The binder covers a mostly helical surface on an HD domain-containing protein from Bacillaceae. Leucine-rich patches lie on either side of a stretch of small residues, with histidines and acidic side chains nearby.

Target sequence: MANEQVLTAQQVIDKAREYLSAEHIQFIERAYEYAENAHKEQYRKSGEPYIIHPIQVAGILVDLEMDPSTIAGGFLHDVVEDTDVTLQDLKRAF

Starting minibinder, 70 residues: QTEEEREERRVRVLRRRLAGESTEDIEREAESIGRFLARARRSGLLSPAFVEGFARFRRLMVRVVERRRQ

Structure prediction before any mutation:
């Protein structure tokens, strides 16, 4: 159920800026943009855009102060499972 | 043990963030992450840092499930 606790990608990235370098933030931003594009026509049964789920996972990882590769994993982990994107596509892009 | 103390802190934070989620849903998400990690490890295509970092996150989720079921 969506509520006031649903984070936006900007809120997640802003929190990450508190402890990550600009280069790491650029890396995380690329991961988000890739995931958003890959999921752009996908919706959950509730009608919400699918990208909301990876954003929430990434938000949890930032609260745990995880490294940038792990945060990128939060954005990207469902891309291979739920879209036409392959692991080779991810390797090429990252 | 500072490593054990960091792990305990992360479990506490994660339990708080997941408080609104059922134990079954947390477990289902951990299983989904596990399937992704198995594919990534078999392929060898993704960096070790990515794989190991996300594996650590999965272990934290499993720890939360175990504590809820104790």

Initially, the binder's first helix meets target D63 and L64, its second reaches target H77 and E81, the following loop rests on target L87, and its third covers target L61 and G73. All structures and binding effects here are computed, not measured. Each candidate swaps binder residues in the parent sequence, the best design so far.

## Positions 10, 35 and 57

What comes of swapping R to N at position 10, R to E at position 35 and F to Y at position 57? Predicted binding is essentially unchanged, so the parent sequence stays. N10 keeps target L64 but loses M66, and E35 has no stable partner. The more polar Y57 holds target V57 and L61 while releasing I60 and L64.

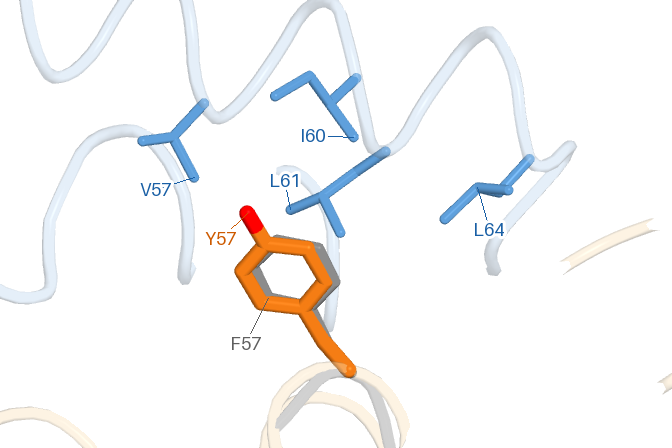
F (gray) to Y (orange) at position 57, with target V57, I60, L61 and L64 in blue. Here and below, any dashes link polar atoms that lie close in one sampled model; only those that persist from model to model count as bonds in the text.

## Position 50

Does F to M at position 50 make a difference? Predicted binding is improved, and M50 joins the parent sequence. Both side chains reach from the third helix to target S69 and G73. Flexible methionine may fit these small residues better than a rigid ring, though no new contact explains the gain.

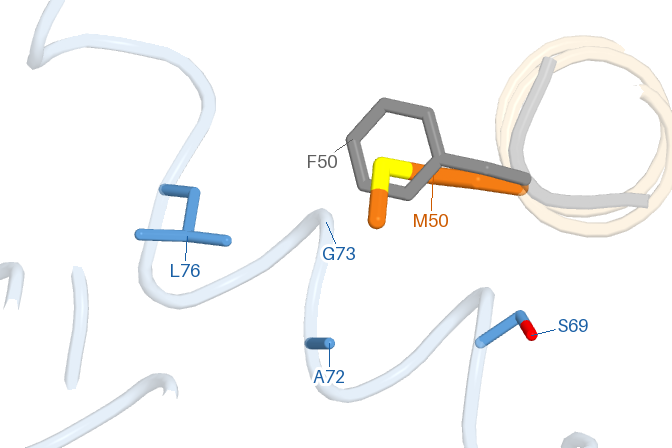
F to M at position 50, with target S69, A72, G73 and L76.

## Positions 20, 32 and 36

How about G to D at position 20, S to D at position 32 and F to W at position 36? Predicted binding holds steady, and none is kept. Neither aspartate engages the target. W36 still lies against target H77 and adds a hydrogen bond to its backbone, perhaps offset by binder E29 losing its bonds to target H53 and H77.

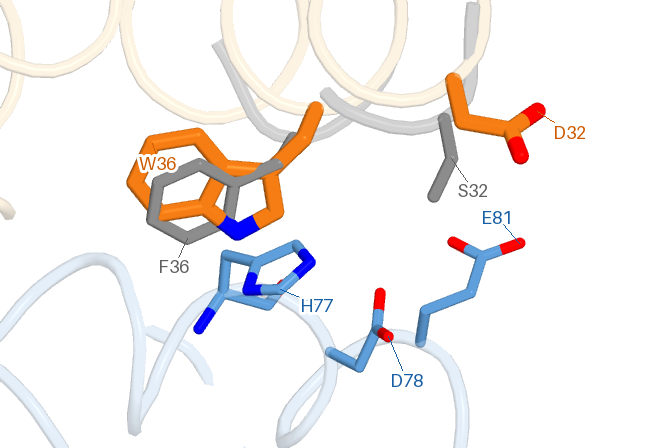
F to W at position 36 and S to D at position 32, with target H77, D78 and E81.

## Positions 32, 46 and 49

What follows from S to R at position 32, L to F at position 46 and A to H at position 49? This candidate reduces predicted binding. R32 turns a glancing contact into salt bridges with target D78 and D82, F46 adds target L90, and H49 remains peripheral. Binder M50 loses target G73, which may outweigh those additions.

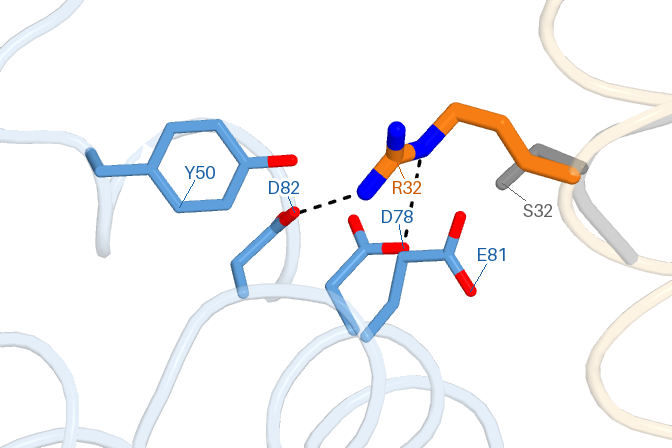
S to R at position 32, with target D78, E81 and D82.

## Position 33

What does I to N at position 33 do? It sharply reduces predicted binding. Either residue only grazes target H77, yet binder F36, M50 and F54 all lose contacts. The isoleucine probably supports the binder's own hydrophobic packing, a job poorly suited to a polar amide.

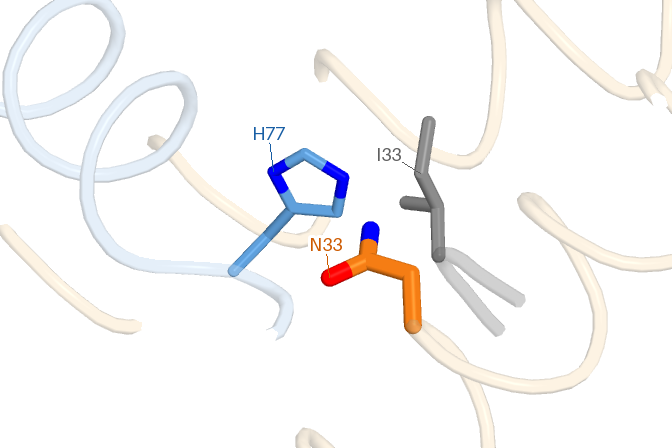
I to N at position 33, with target H77.

## Positions 33, 40 and 54

How do I to D at position 33, A to F at position 40 and F to T at position 54 fare? Predicted binding is greatly reduced. F40 gains target L87, but D33 puts negative charge near target D78. Small T54 merely brushes target G73, where phenylalanine spanned L61, G73, G74 and H77. The blame may be shared.

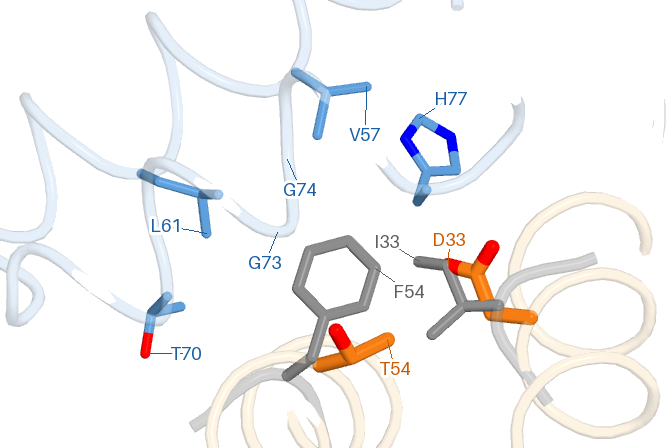
F to T at position 54 and I to D at position 33, with target L61, G73, G74 and H77.

## Position 39

Does R to L at position 39 matter? Predicted binding stays about level, and R39 remains. Both residues skim target V80 and L87 from the second helix, suggesting that this position contributes little here.

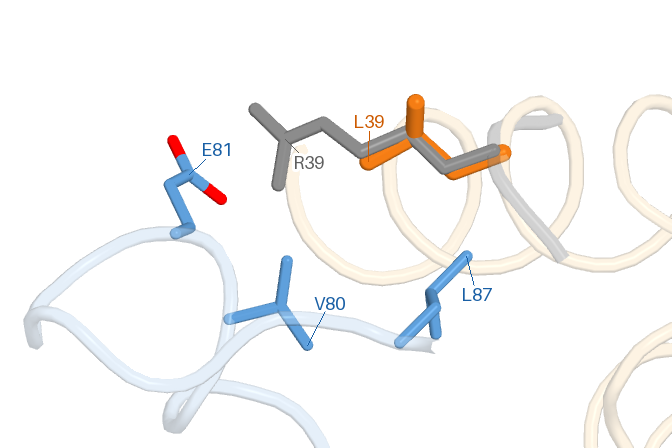
R to L at position 39, with target V80, E81 and L87.

## Position 13

What happens with V to K at position 13? Predicted binding is reduced. Lysine retains valine's contact with target L64 and hydrogen bonds to the backbone of D63. The cost may lie in the binder's third helix, where M50 loses target S69 and G73, and F54 loses target L61.

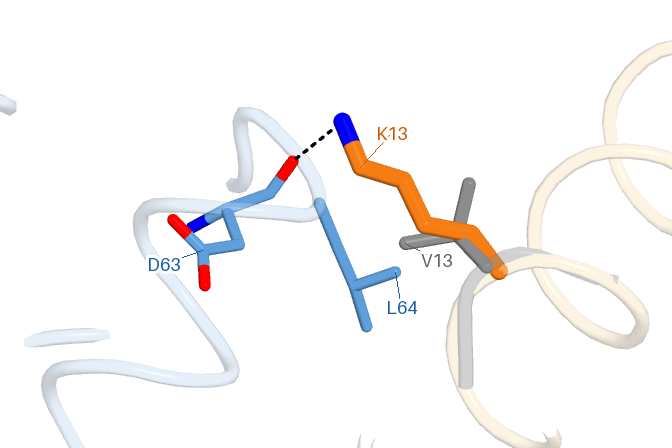
V to K at position 13, with target D63 and L64.

## Positions 10, 14 and 49

What about R to Q at position 10, L to K at position 14 and A to L at position 49? The reduction in predicted binding is large. The binder cannot be placed reliably, so contacts offer no explanation. Putting a charge where L14 met hydrophobic target L64 is one possible cause.

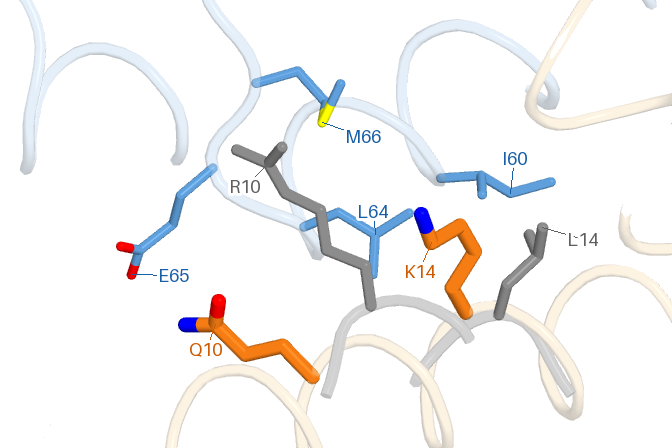
L to K at position 14 and R to Q at position 10, with target I60, L64, E65 and M66.

## Positions 10, 17 and 45

Where do R to Q at position 10, R to Y at position 17 and L to E at position 45 lead? To strongly reduced predicted binding. Q10 settles against target L64, while Y17 trades a salt bridge with target D63 for a hydrogen bond. E45 keeps leucine's partners and bonds to the backbone of target Q88, but its charge may sit poorly against L87.

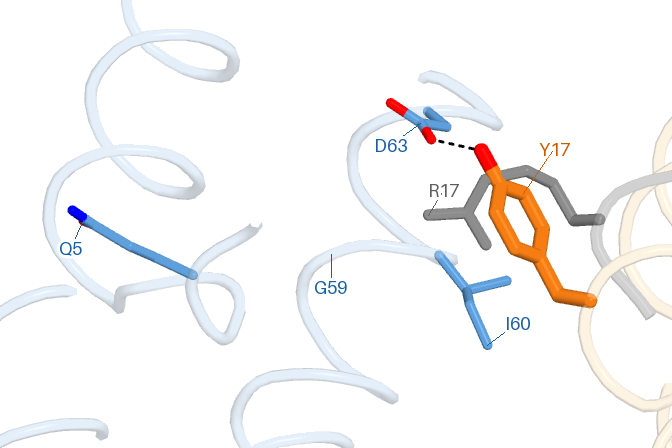
R to Y at position 17, with target I60 and D63.

## Position 50 again

How does M to T at position 50 compare? Predicted binding is much reduced. Methionine lay against target S69 and G73, whereas short, polar threonine scarcely reaches S69. Binder F36 and F54 also shed contacts, suggesting that a larger nonpolar side chain here helps seat the wider interface.

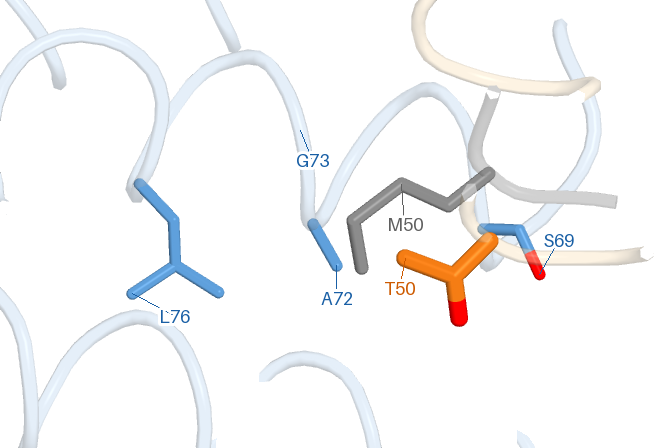
M to T at position 50, with target S69, A72, G73 and L76.

## Positions 18, 47 and 54

What results from L to M at position 18, S to N at position 47 and F to Q at position 54? Predicted binding hardly moves, and the parent sequence stands. M18 and N47 give up only marginal contacts. Q54 keeps target G73 and hydrogen bonds to the backbone of T70, possibly compensating for the lost ring.

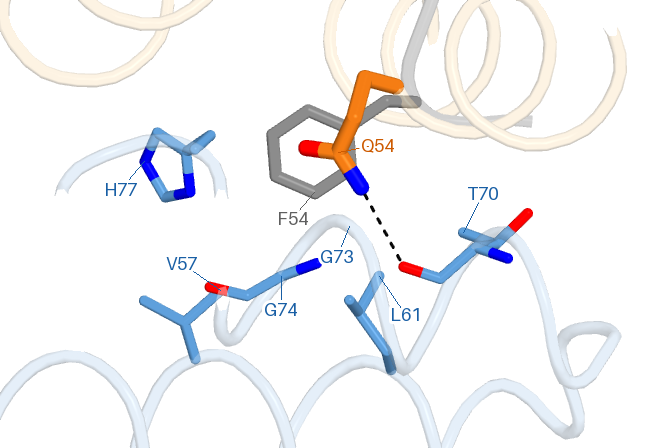
F to Q at position 54, with target T70, G73, G74 and H77.

## Positions 17, 20 and 54

What do R to I at position 17, G to D at position 20 and F to L at position 54 do together? They greatly improve predicted binding, and all carry forward.

I17 exchanges the salt bridge with target D63 for packing across I60, D63 and L64, plausibly suiting that largely hydrophobic patch. D20 stays off the target. L54 keeps only target G73, but binder M50 gains target A72 and binder L46 gains target L90, so removing the ring may let neighbors settle closer. No swap can be credited alone.

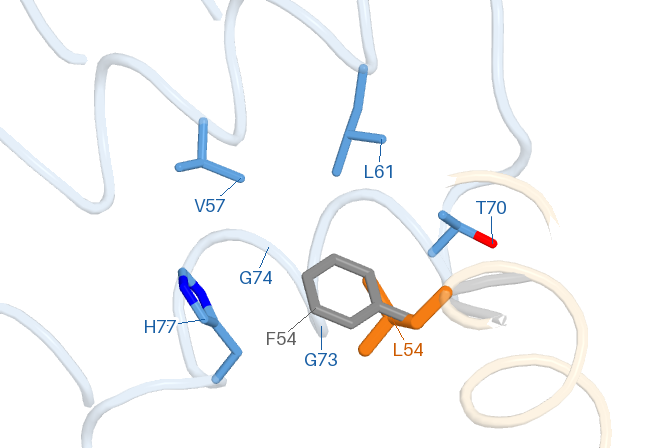
F to L at position 54, with target L61, G73, G74 and H77.

## Positions 35, 45 and 50

Do R to K at position 35, L to Y at position 45 and M to L at position 50 change things? Yes, predicted binding is reduced. K35 loses the salt bridge to target E81, and branched L50 misses target A72, both perhaps for lack of reach. Y45 keeps the same partners as leucine.

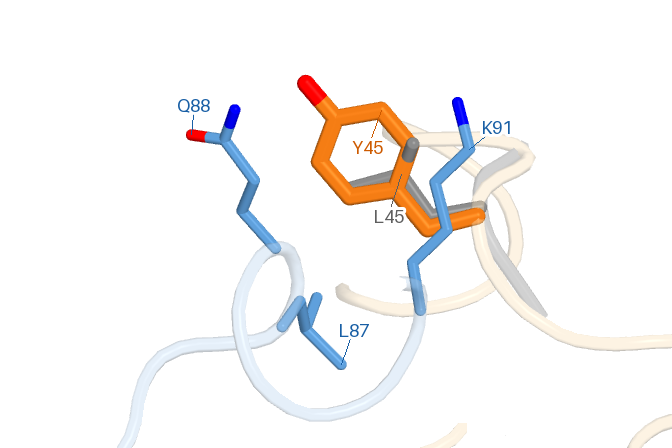
L to Y at position 45, with target L87, Q88 and K91.

## Positions 10, 13 and 54

How does a candidate with R to L at position 10, V to K at position 13 and L to M at position 54 fare? With improved predicted binding, it becomes the parent sequence.

L10 rests on target L64, which arginine only brushed, and M54 extends beyond target G73 to G74 and H77. K13 again bonds to the backbone of target D63. Since that swap was unfavorable alone, the gain may come from its companions or its new surroundings.

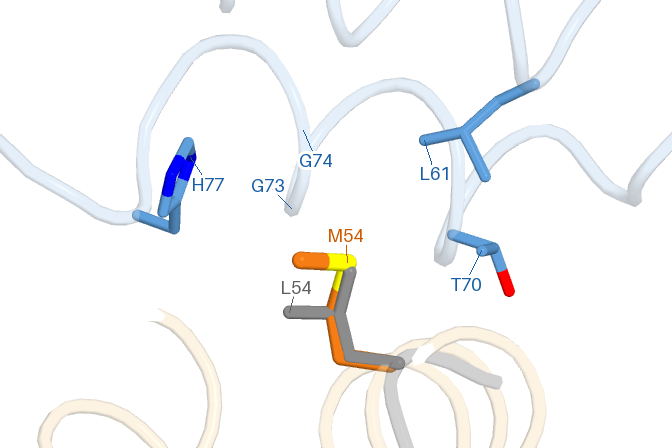
L to M at position 54, with target G73, G74 and H77.

## Positions 10, 14 and 50

What is the effect of L to P at position 10, L to Y at position 14 and M to R at position 50? Predicted binding is severely reduced, leaving no trustworthy arrangement to inspect. Both leucines had touched target L64. Proline may disrupt the first helix, and arginine may bury a charge where methionine met target A72 and G73.

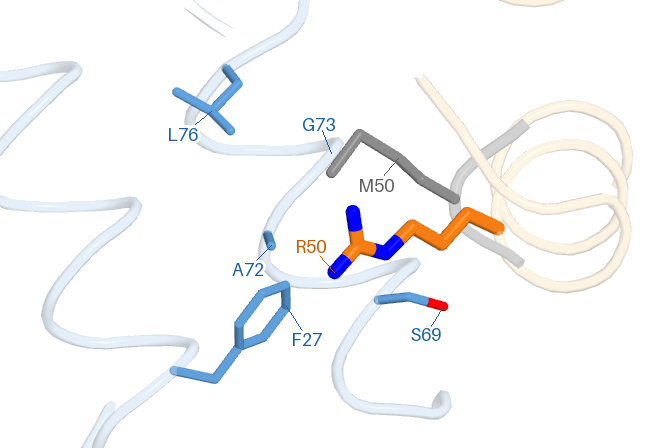
M to R at position 50, with target S69, A72, G73 and L76.

## Positions 14, 45 and 46

And L to W at position 14, with L to K at positions 45 and 46? These swaps reduce predicted binding substantially. The binder shifts, and bulky W14 leaves target L64 for L7, Q56, G59 and I60. The loop lysines largely abandon the patch around target L87, consistent with its hydrophobic character.

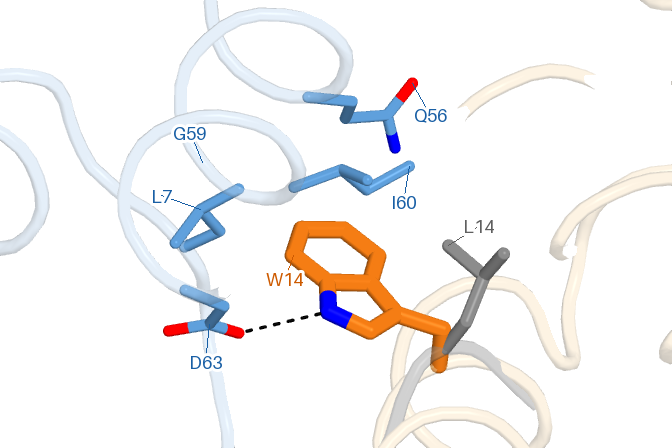
L to W at position 14, with the old binder overlaid on the new pose beside target L7, Q56, I60 and D63.

## Positions 36, 45 and 49

What changes with F to L at position 36, L to V at position 45 and A to Q at position 49? The result is reduced predicted binding. L36 keeps target H77 and Q49 stays peripheral. Shorter V45 loses target Q88 and binder M54 loses target H77, so thinner packing may be responsible.

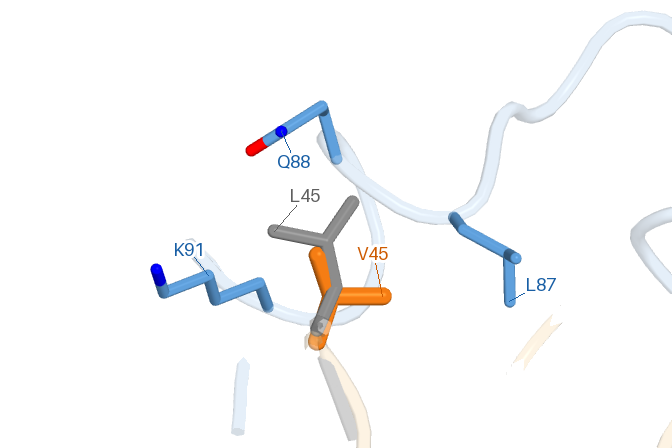
L to V at position 45, with target L87, Q88 and K91.

## Position 17

How does I to Y at position 17 turn out? It reduces predicted binding. Tyrosine keeps target I60 and hydrogen bonds to D63, but both it and binder L14 lose target L64. The polar bond apparently does not repay the lost hydrophobic contact.

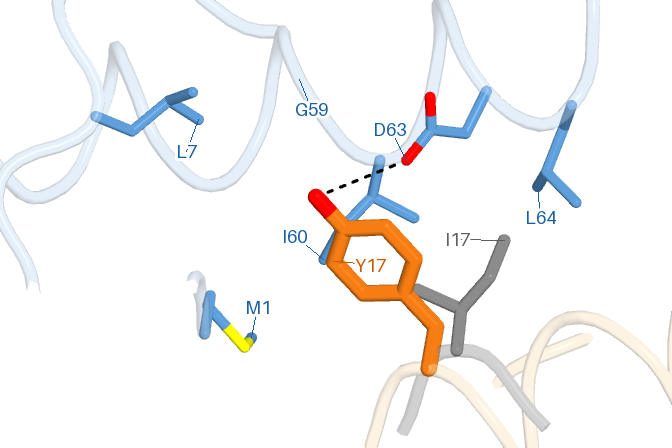
I to Y at position 17, with target I60, D63 and L64.

## What this target wants

The best design carries L10, K13, I17, D20, M50 and M54, and its predicted binding is greatly improved over the start.

Final sequence: QTEEEREERLVRKLRRILADESTEDIEREAESIGRFLARARRSGLLSPAMVEGMARFRRLMVRVVERRRQ

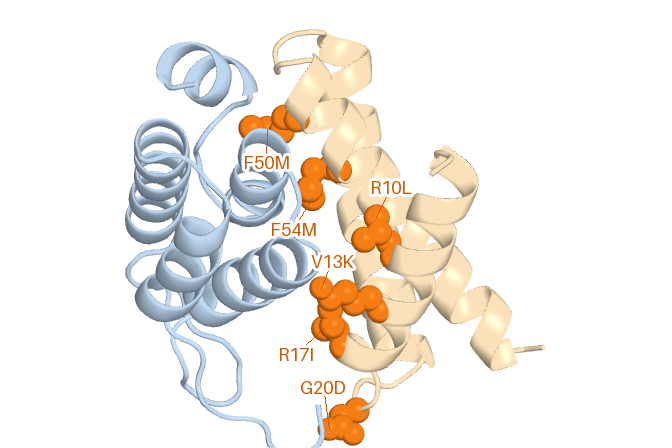
The final complex, with the target pale blue, the binder pale orange and side chains that differ from the start as orange spheres.

The predictions favor nonpolar side chains on both leucine-rich patches. Binder L10, L14, I17 and F57 cover the area around target I60 and L64, while binder L45 and L46 cover target L87. Over the small residues around target G73, methionine at position 50 has the clearest support. Position 54 is more tolerant, with leucine and methionine both appearing in improved candidates.

Along the second helix, the favored design pairs binder E29 with target H53 and H77, binder S32 with target D78, and binder R35 with target E81, while binder F36 rests on target H77.

The predictions argue against a polar residue at position 33, threonine at 50 and tyrosine at 17. Less certainly, because those swaps came in groups, they also disfavor charges at 14, 45, 46 and 50. Be wary of any new hydrogen bond or salt bridge that comes at the expense of hydrophobic packing.